Nanobody mutations against a DUF3805 domain-containing protein from Haliea

Target sequence: MNIVETEWWSMALAPEWWADVEEDGTVLVADEDDVGCLEMTTLHKTDGDLGQAELRQIAAAESPAASGWQAVTCGDFAGWSTRFIEEDAAVREWYLAAQGLLLFVSYSCDSDNRGMDDAAVDALLDTLALSEAAPG

Starting nanobody, numbered sequentially along the chain: QVQLQESGGGLVQPGGSLRLSCAASGSILSIRVRGWYRQDPGKGRELVALIKSSGSTDYAGSVKGRFTISRDNAKNTVYLEMSSLKPEDTAVYYCNAQRRLGLDRIREFWGQGTQVTVSS

Structure prediction before any mutation:
Amino acid sequence: MNIVETEWWSMALAPEWWADVEEDGTVLVADEDDVGCLEMTTLHKTDGDLGQAELRQIAAAESPAASGWQAVTCGDFAGWSTRFIEEDAAVREWYLAAQGLLLFVSYSCDSDNRGMDDAAVDALLDTLALSEAAPG
Amino acid sequence: QVQLQESGGGLVQPGGSLRLSCAASGSILSIRVRGWYRQDPGKGRELVALIKSSGSTDYAGSVKGRFTISRDNAKNTVYLEMSSLKPEDTAVYYCNAQRRLGLDRIREFWGQGTQVTVSS
Repeated sequence: MNIVETEWWSMALAPEWWADVEEDGTVLVADEDDVGCLEMTTLHKTDGDLGQAELRQIAAAESPAASGWQAVTCGDFAGWSTRFIEEDAAVREWYLAAQGLLLFVSYSCDSDNRGMDDAAVDALLDTLALSEAAPG
Repeated sequence: QVQLQESGGGLVQPGGSLRLSCAASGSILSIRVRGWYRQDPGKGRELVALIKSSGSTDYAGSVKGRFTISRDNAKNTVYLEMSSLKPEDTAVYYCNAQRRLGLDRIREFWGQGTQVTVSS
């Protein structure tokens, strides 16, 4: 079992899936077939927890072409998700929060491949877990 | 769809300063890299500055120490602060963004450009 570990959270990968954690902390996740790519970006709010209403405002401002926001839970994270077609791309977006972390997740693939990875991606995101804070 | 709109160009004297802005609309959070490129008449576009989602930056040697790229995530905007401008900085400046559709498939987006002219 492969596990992606970052400073702030971890996620388990299914056998055919792999991840590349870039030096800036951005996580790229794909399977062997390269049907699409999941990109995960972590942002920190230094002045308290990120509330669900604030998170919804961020999602609305950042994805103005999107509609149909749904409340979701992905492991230790909770937030909002949507999906849309943009040109030849099928896109799923999640704006997730846990404590003061914002985790933005975007899955994109060619529109001809839409839905092919949905179940696998949902299963991956369900394993999201906060890392324990340092003892200090 | 992602659309990029530059602003802030203009005419300025050598040694002067300008601030370019690039506002984006549409879904941009899957965009990992944003940047500024410039183009002299008769030449191709060259990199000026990049900023990644992490906040990491990179600069062309000719502008290092004089230009600063930054972003405002709440406003979906990337900035280029230009100081100590020289006649050699005269160019059309283009905003760039990249969306990943697969490990090896990247879609690029470009603004229409904004003219910067440094002349006495």

All structures and mutation effects described here were computed, not measured.

Round 1. S30N/L101G/R105Y was evaluated on the starting nanobody, the first template. In CDR1, S30 grazed target S106. In CDR3, L101 packed against target S108, while R105 formed salt bridges with target D34 and D110 and hydrogen bonds to the backbone of D34 and V35. This binder was predicted to bind far more weakly, and no reliable pose emerged. Losing an arginine between two acidic residues was a plausible cause, though the three mutations could not be separated.

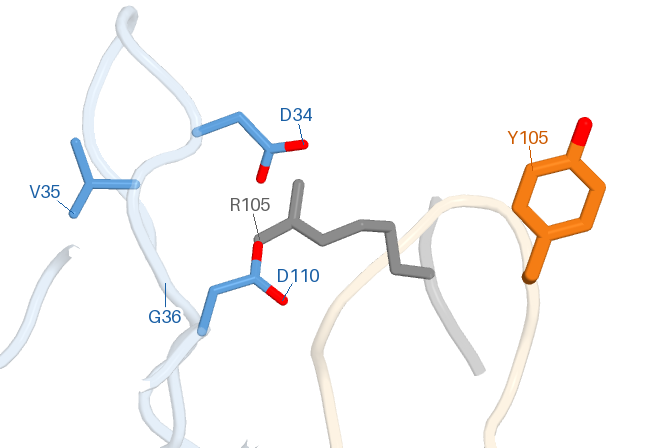
R105Y overlaid on the template's pose near target D34, V35 and D110, with the old side chain gray, the new one orange and target residues blue. These views use one predicted model apiece and draw its polar contacts as dashes; only those that persist from model to model count as bonds in the text.

Round 2. S27R replaced a CDR1 serine that lay against target F84 and hydrogen-bonded to E93. The prediction suggested much poorer binding, with no dependable pose. Arginine might have paired with the glutamate, but was perhaps too long for the site.

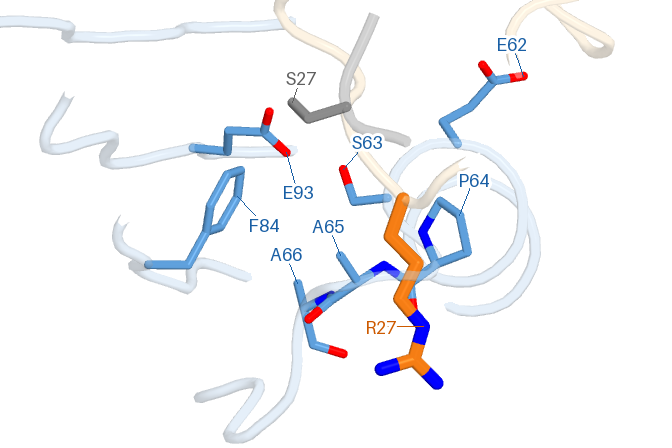
S27R overlaid near target A65, F84 and E93.

Round 3. Next came L29Y/L101V/D104Y. L29 in CDR1 packed against target Y95 and F104; in CDR3, L101 met target S108 and D104 brushed target D34. The combination greatly worsened predicted binding and left the pose uncertain. Two added aromatic rings and a shorter side chain at 101 may have spoiled the fit.

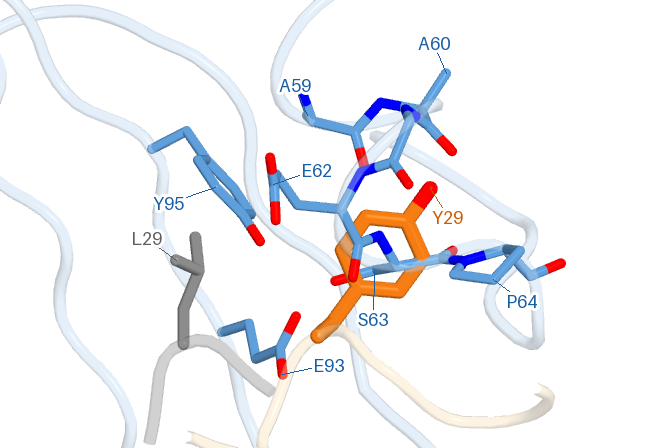
L29Y overlaid near target S63, E93 and Y95.

Round 4. S53T was evaluated in CDR2, where the serine made only marginal contact with target D24, T41 and L43. This binder was predicted to bind more strongly and became the template. T53 hydrogen-bonded to target E39 and packed against F104, probably because threonine adds a methyl group while keeping the hydroxyl. The pose also shifted. Binder R32 gained a salt bridge to target E93, S27 lost target F84 and E93, and L29 left target Y95, so the benefit may not have been purely local.

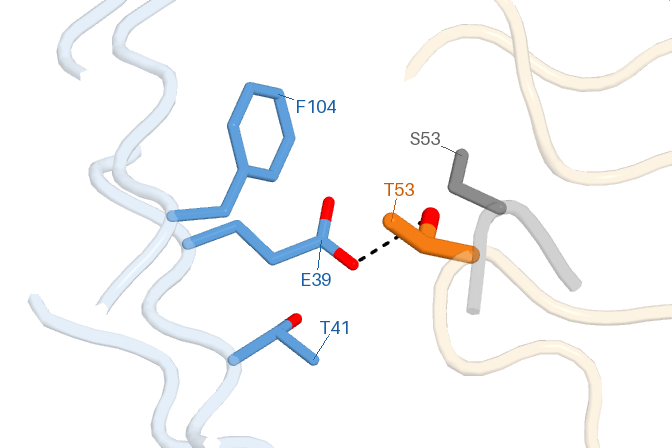
S53T with target E39, T41 and F104, the two binders superimposed.

Round 5. I28T/L103S/D104T altered both CDR1 and CDR3. I28 grazed target E86 and D104 grazed target D34, while L103 packed against target W18, L28 and A30 and bonded to D34 through its backbone. Modelling suggested much poorer binding than the template's. Without a trustworthy pose, the loss could not be traced to any one contact.

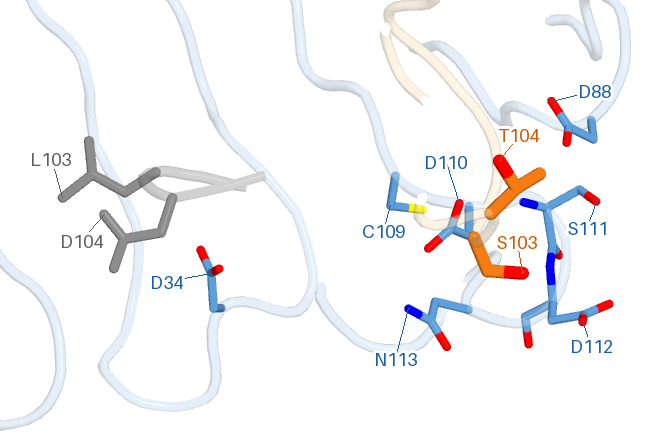
L103S/D104T overlaid near target D34, D88 and D110.

Round 6. In I28L/R32Y/L101F, the outgoing I28 lay at the edge of target E86, and L101 packed against target S108 and C109. R32, in CDR1, hydrogen-bonded to target S63 and Y95 and formed a salt bridge with E93. The set sharply worsened predicted binding and gave no credible pose. Tyrosine could not supply the arginine's charge, and phenylalanine may have crowded position 101.

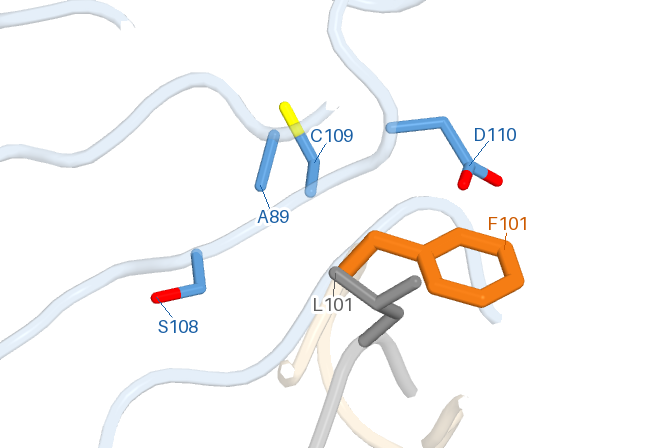
L101F overlaid near target A89, S108 and C109.

Round 7. R32Y/R99G/R100V was evaluated next. R32 paired with target E93; in CDR3, R99 paired with target E86 and packed against A89, and R100 lay on target L28 and C37. This binder was expected to bind far more weakly, and its placement was unresolved. Removing three arginines probably cost both charge pairing with an acidic surface and the packing of their long side chains.

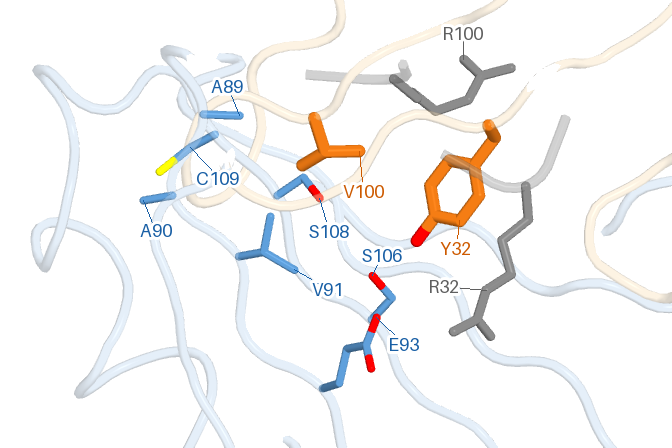
R100V/R32Y overlaid near target V91, E93 and S108.

Round 8. L29T/S30Q/R105T changed two CDR1 residues whose backbones bonded to target E86. L29 also packed against target A65, and S30 touched target F84 and made a further hydrogen bond to E86. R105 bridged target D34 and D110. The calculation suggested much poorer binding, without a settled pose. As in round 1, positions 30 and 105 changed together, so either could have mattered, as could the lost leucine.

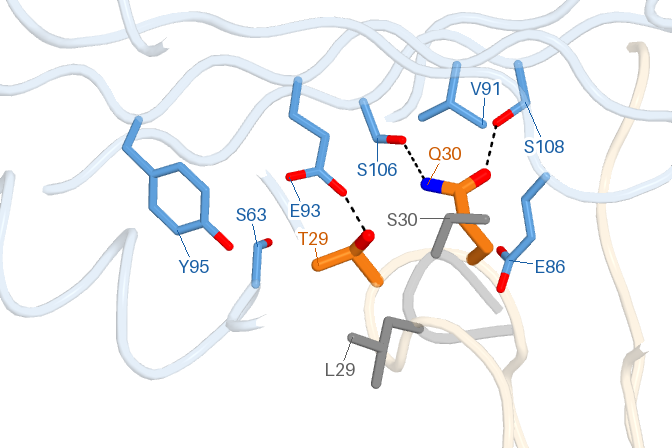
S30Q/L29T near target S63, E86 and E93.

Round 9. L103T/D104Q/R107Q was confined to CDR3. L103 covered target W18, L28 and A30, D104 skimmed target D34, and R107 formed salt bridges with target D88 and D110. These mutations worsened predicted binding. In a shifted pose, T103 kept target W18 and its backbone bond to D34 and added another hydrogen bond to D34. Q104 stayed peripheral, and Q107 bonded to the backbone of target E87. Binder R99 gained contacts with target E86 and S108, but R32 lost its salt bridge to target E93, N73 its bond to target E62, and R105 its bond to the target D34 backbone. The new contacts apparently did not repay the losses.

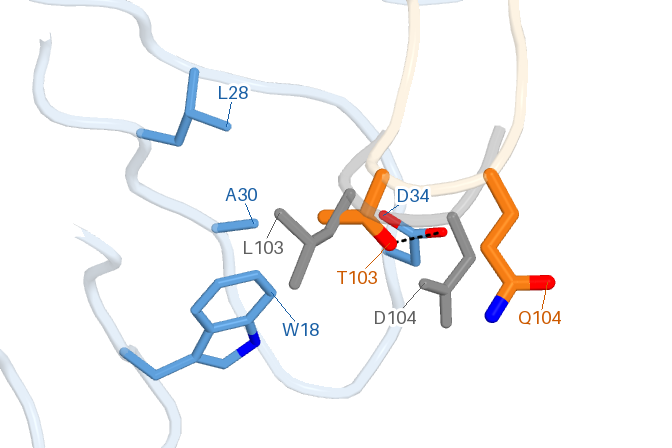
L103T/D104Q beside target W18, L28, A30 and D34.

Round 10. R100W/G102E/R105Y was evaluated in the same loop. R100 rested on target L28 and C37, G102 passed close to target D34, G36 and C37, and R105 held target D34 and D110. This binder was predicted to bind far more weakly and had no reliable pose. Trading two positive charges for a negative one, while adding bulk, probably suited this acidic patch poorly.

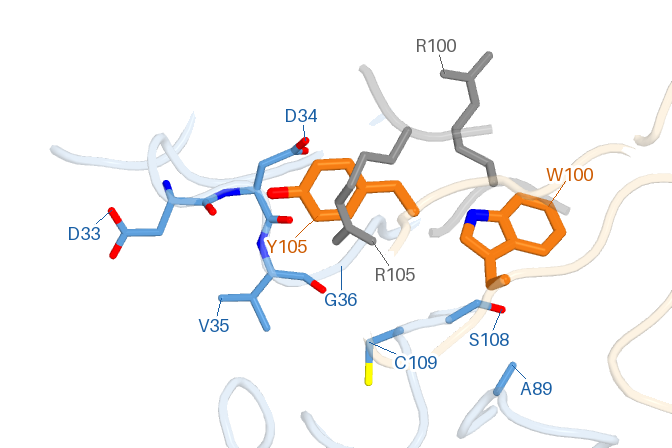
R105Y/R100W overlaid near target D34, V35 and S108.

Round 11. G102T alone changed the glycine that skirted target D34, G36 and C37. The prediction suggested much poorer binding, with no convincing pose. Although glycine made little contact, the loop may have needed its small size or its backbone freedom.

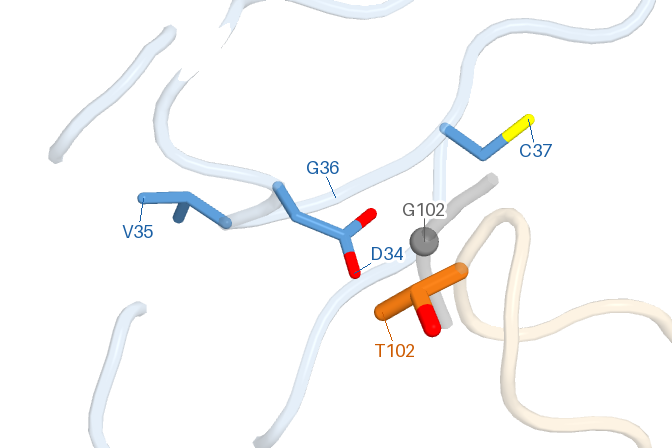
G102T beside target D34, V35, G36 and C37.

Round 12. I28T was tried by itself, replacing the isoleucine that only brushed target E86. It greatly worsened predicted binding and left the pose undetermined. So slight a contact did not explain the result.

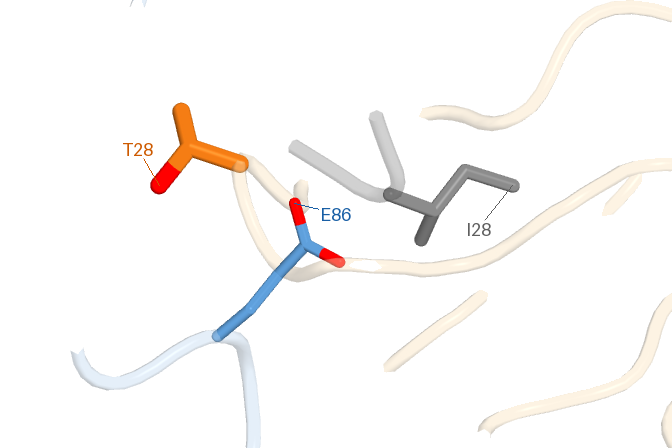
I28T overlaid near target E86.

Round 13. R107Y was evaluated at the arginine paired with target D88 and D110. This binder was predicted to bind far more weakly. Y107 made no persistent target contact, and the pose moved. The binder gained hydrogen bonds from S27, I28 and L29 to target E62, but V2 lost target E87 and R32 its salt bridge to target E93. The variant in round 9 had also lost the charge at 107, at less cost, so charge alone was probably not the explanation.

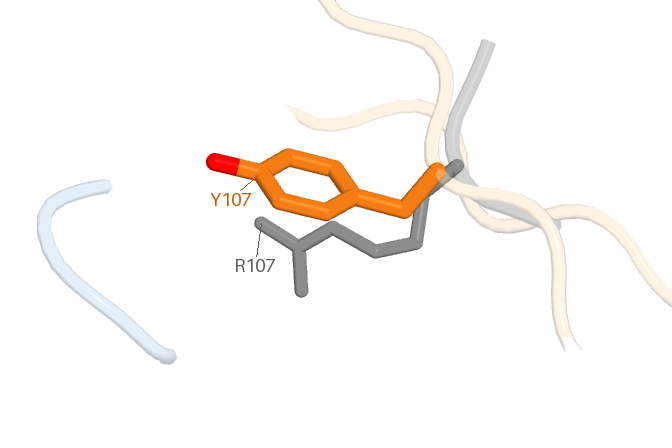
R107Y with the two binders superimposed and no target residue near enough to draw.

Round 14. L103S alone replaced the leucine lying across target W18, L28 and A30. Modelling suggested poorer binding. S103 retained target W18 and the backbone bond to D34 and added a further hydrogen bond to D34, while binder L29 gained packing on target F84. On this template, those gains seemingly fell short of the lost packing on target L28 and A30.

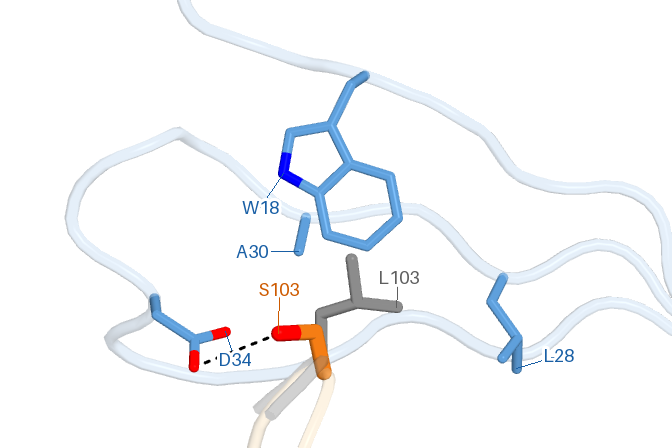
L103S beside target W18, L28, A30 and D34.

Round 15. L101P replaced the leucine packed against target S108 and C109. It sharply worsened predicted binding, and no dependable pose was found. Proline shortens the side chain and restricts the backbone, either of which could have disturbed the CDR3 fit.

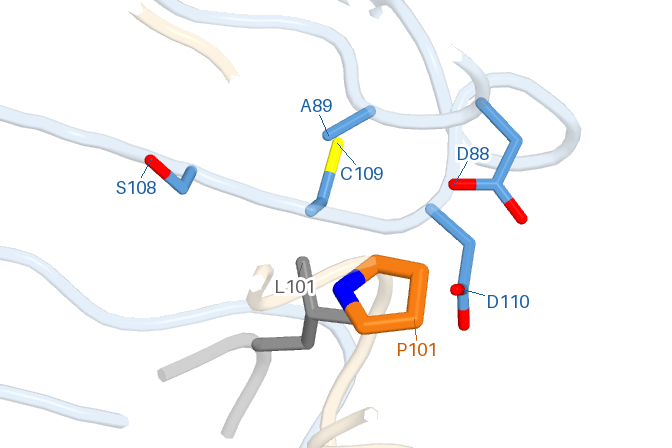
L101P overlaid near target A89, S108 and C109.

Round 16. I31T/L101I/G102A was then evaluated. I31 in CDR1 grazed target E86, L101 packed against target S108 and C109, and G102 lay near target D34, G36 and C37. This binder was expected to bind far more weakly. T31 remained marginal, I101 kept only target C109, and A102 pressed against target D34. Binder R32 and R105 lost their salt bridges to target E93 and D34, respectively. Even small shape changes at 101 and 102 may have unsettled the loop, though neither was isolated here.

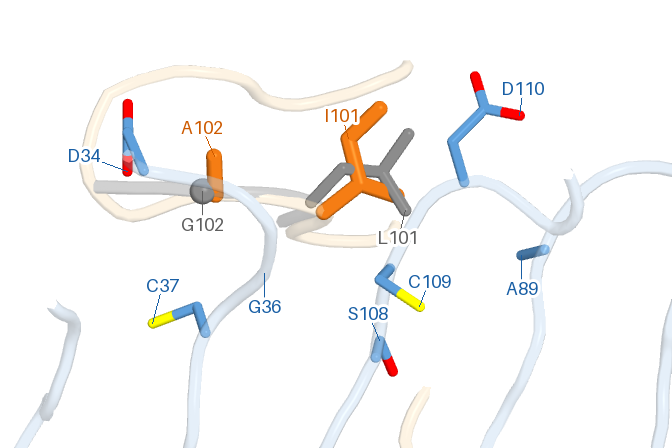
L101I/G102A near target D34, S108 and C109.

Round 17. I28T/L103S/R107Q changed the isoleucine near target E86, the leucine on target W18, L28 and A30, and the arginine paired with target D88 and D110. The prediction suggested better binding, and this variant became the template. T28 packed against target S63, A65 and F84 and hydrogen-bonded to E93. S103 kept target W18 and bonded twice to D34, while Q107 only skimmed target D88 and A89. The binder's backbone gained bonds from S27 to target A65 and from L29 to target S63 and E93, although V2 lost target E87 and R32 its salt bridge to target E93. I28T and L103S had each been unfavorable alone, so the gain appeared to depend on the combination. Releasing R107's salt bridges may have let CDR1 reseat, but R107Q was never tried alone.

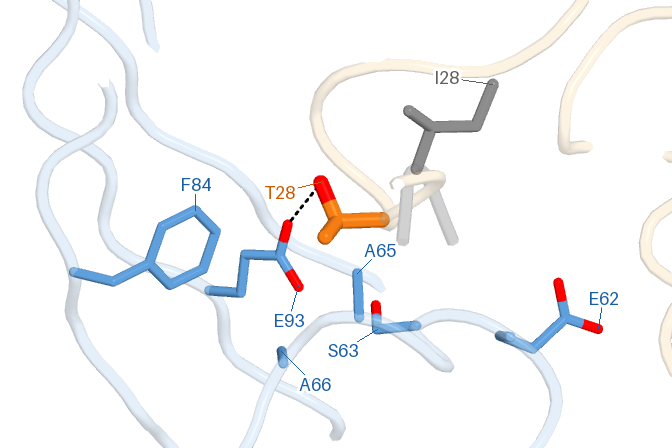
I28T near target S63, A65, F84 and E93, the two binders superimposed.

The best design carried I28T/S53T/L103S/R107Q. It was predicted to bind far better than the starting nanobody, and its interface was modelled with confidence.

Final sequence: QVQLQESGGGLVQPGGSLRLSCAASGSTLSIRVRGWYRQDPGKGRELVALIKTSGSTDYAGSVKGRFTISRDNAKNTVYLEMSSLKPEDTAVYYCNAQRRLGSDRIQEFWGQGTQVTVSS

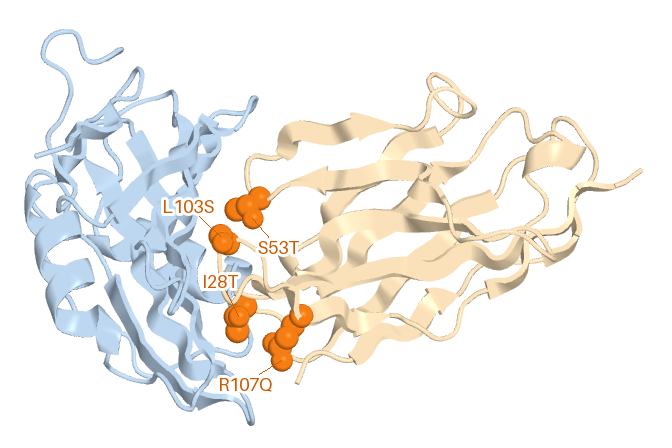
The final complex, with the target pale blue, the binder pale orange and side chains that differ from the start as orange spheres.

Overall, the predictions favored a binder that met this acidic surface with positive side chains and closely fitted loops. In CDR3, they favored R99 against target E86, R100 lying on target L28 and C37, and R105 between target D34 and D110, although these arginines were only replaced alongside other mutations. Leucine at 101, against target S108 and C109, and glycine at 102 looked least tolerant: every variant changing either fared far worse.

In CDR1, the favored arrangement had a small residue at 27, T28 and S30 hydrogen-bonding to target E93, L29 packing against target Y95 and F104, and R32 pairing with target E62. In CDR2, it had threonine at 53, finally resting on target T41, with K52 pairing with target E22 and D24. T28, S103 and Q107 were favored as a set, and should not be assumed to help separately. The predictions argued against stripping several arginines at once, adding side-chain bulk at 27 or 102, and introducing aromatic residues at the loop positions tried.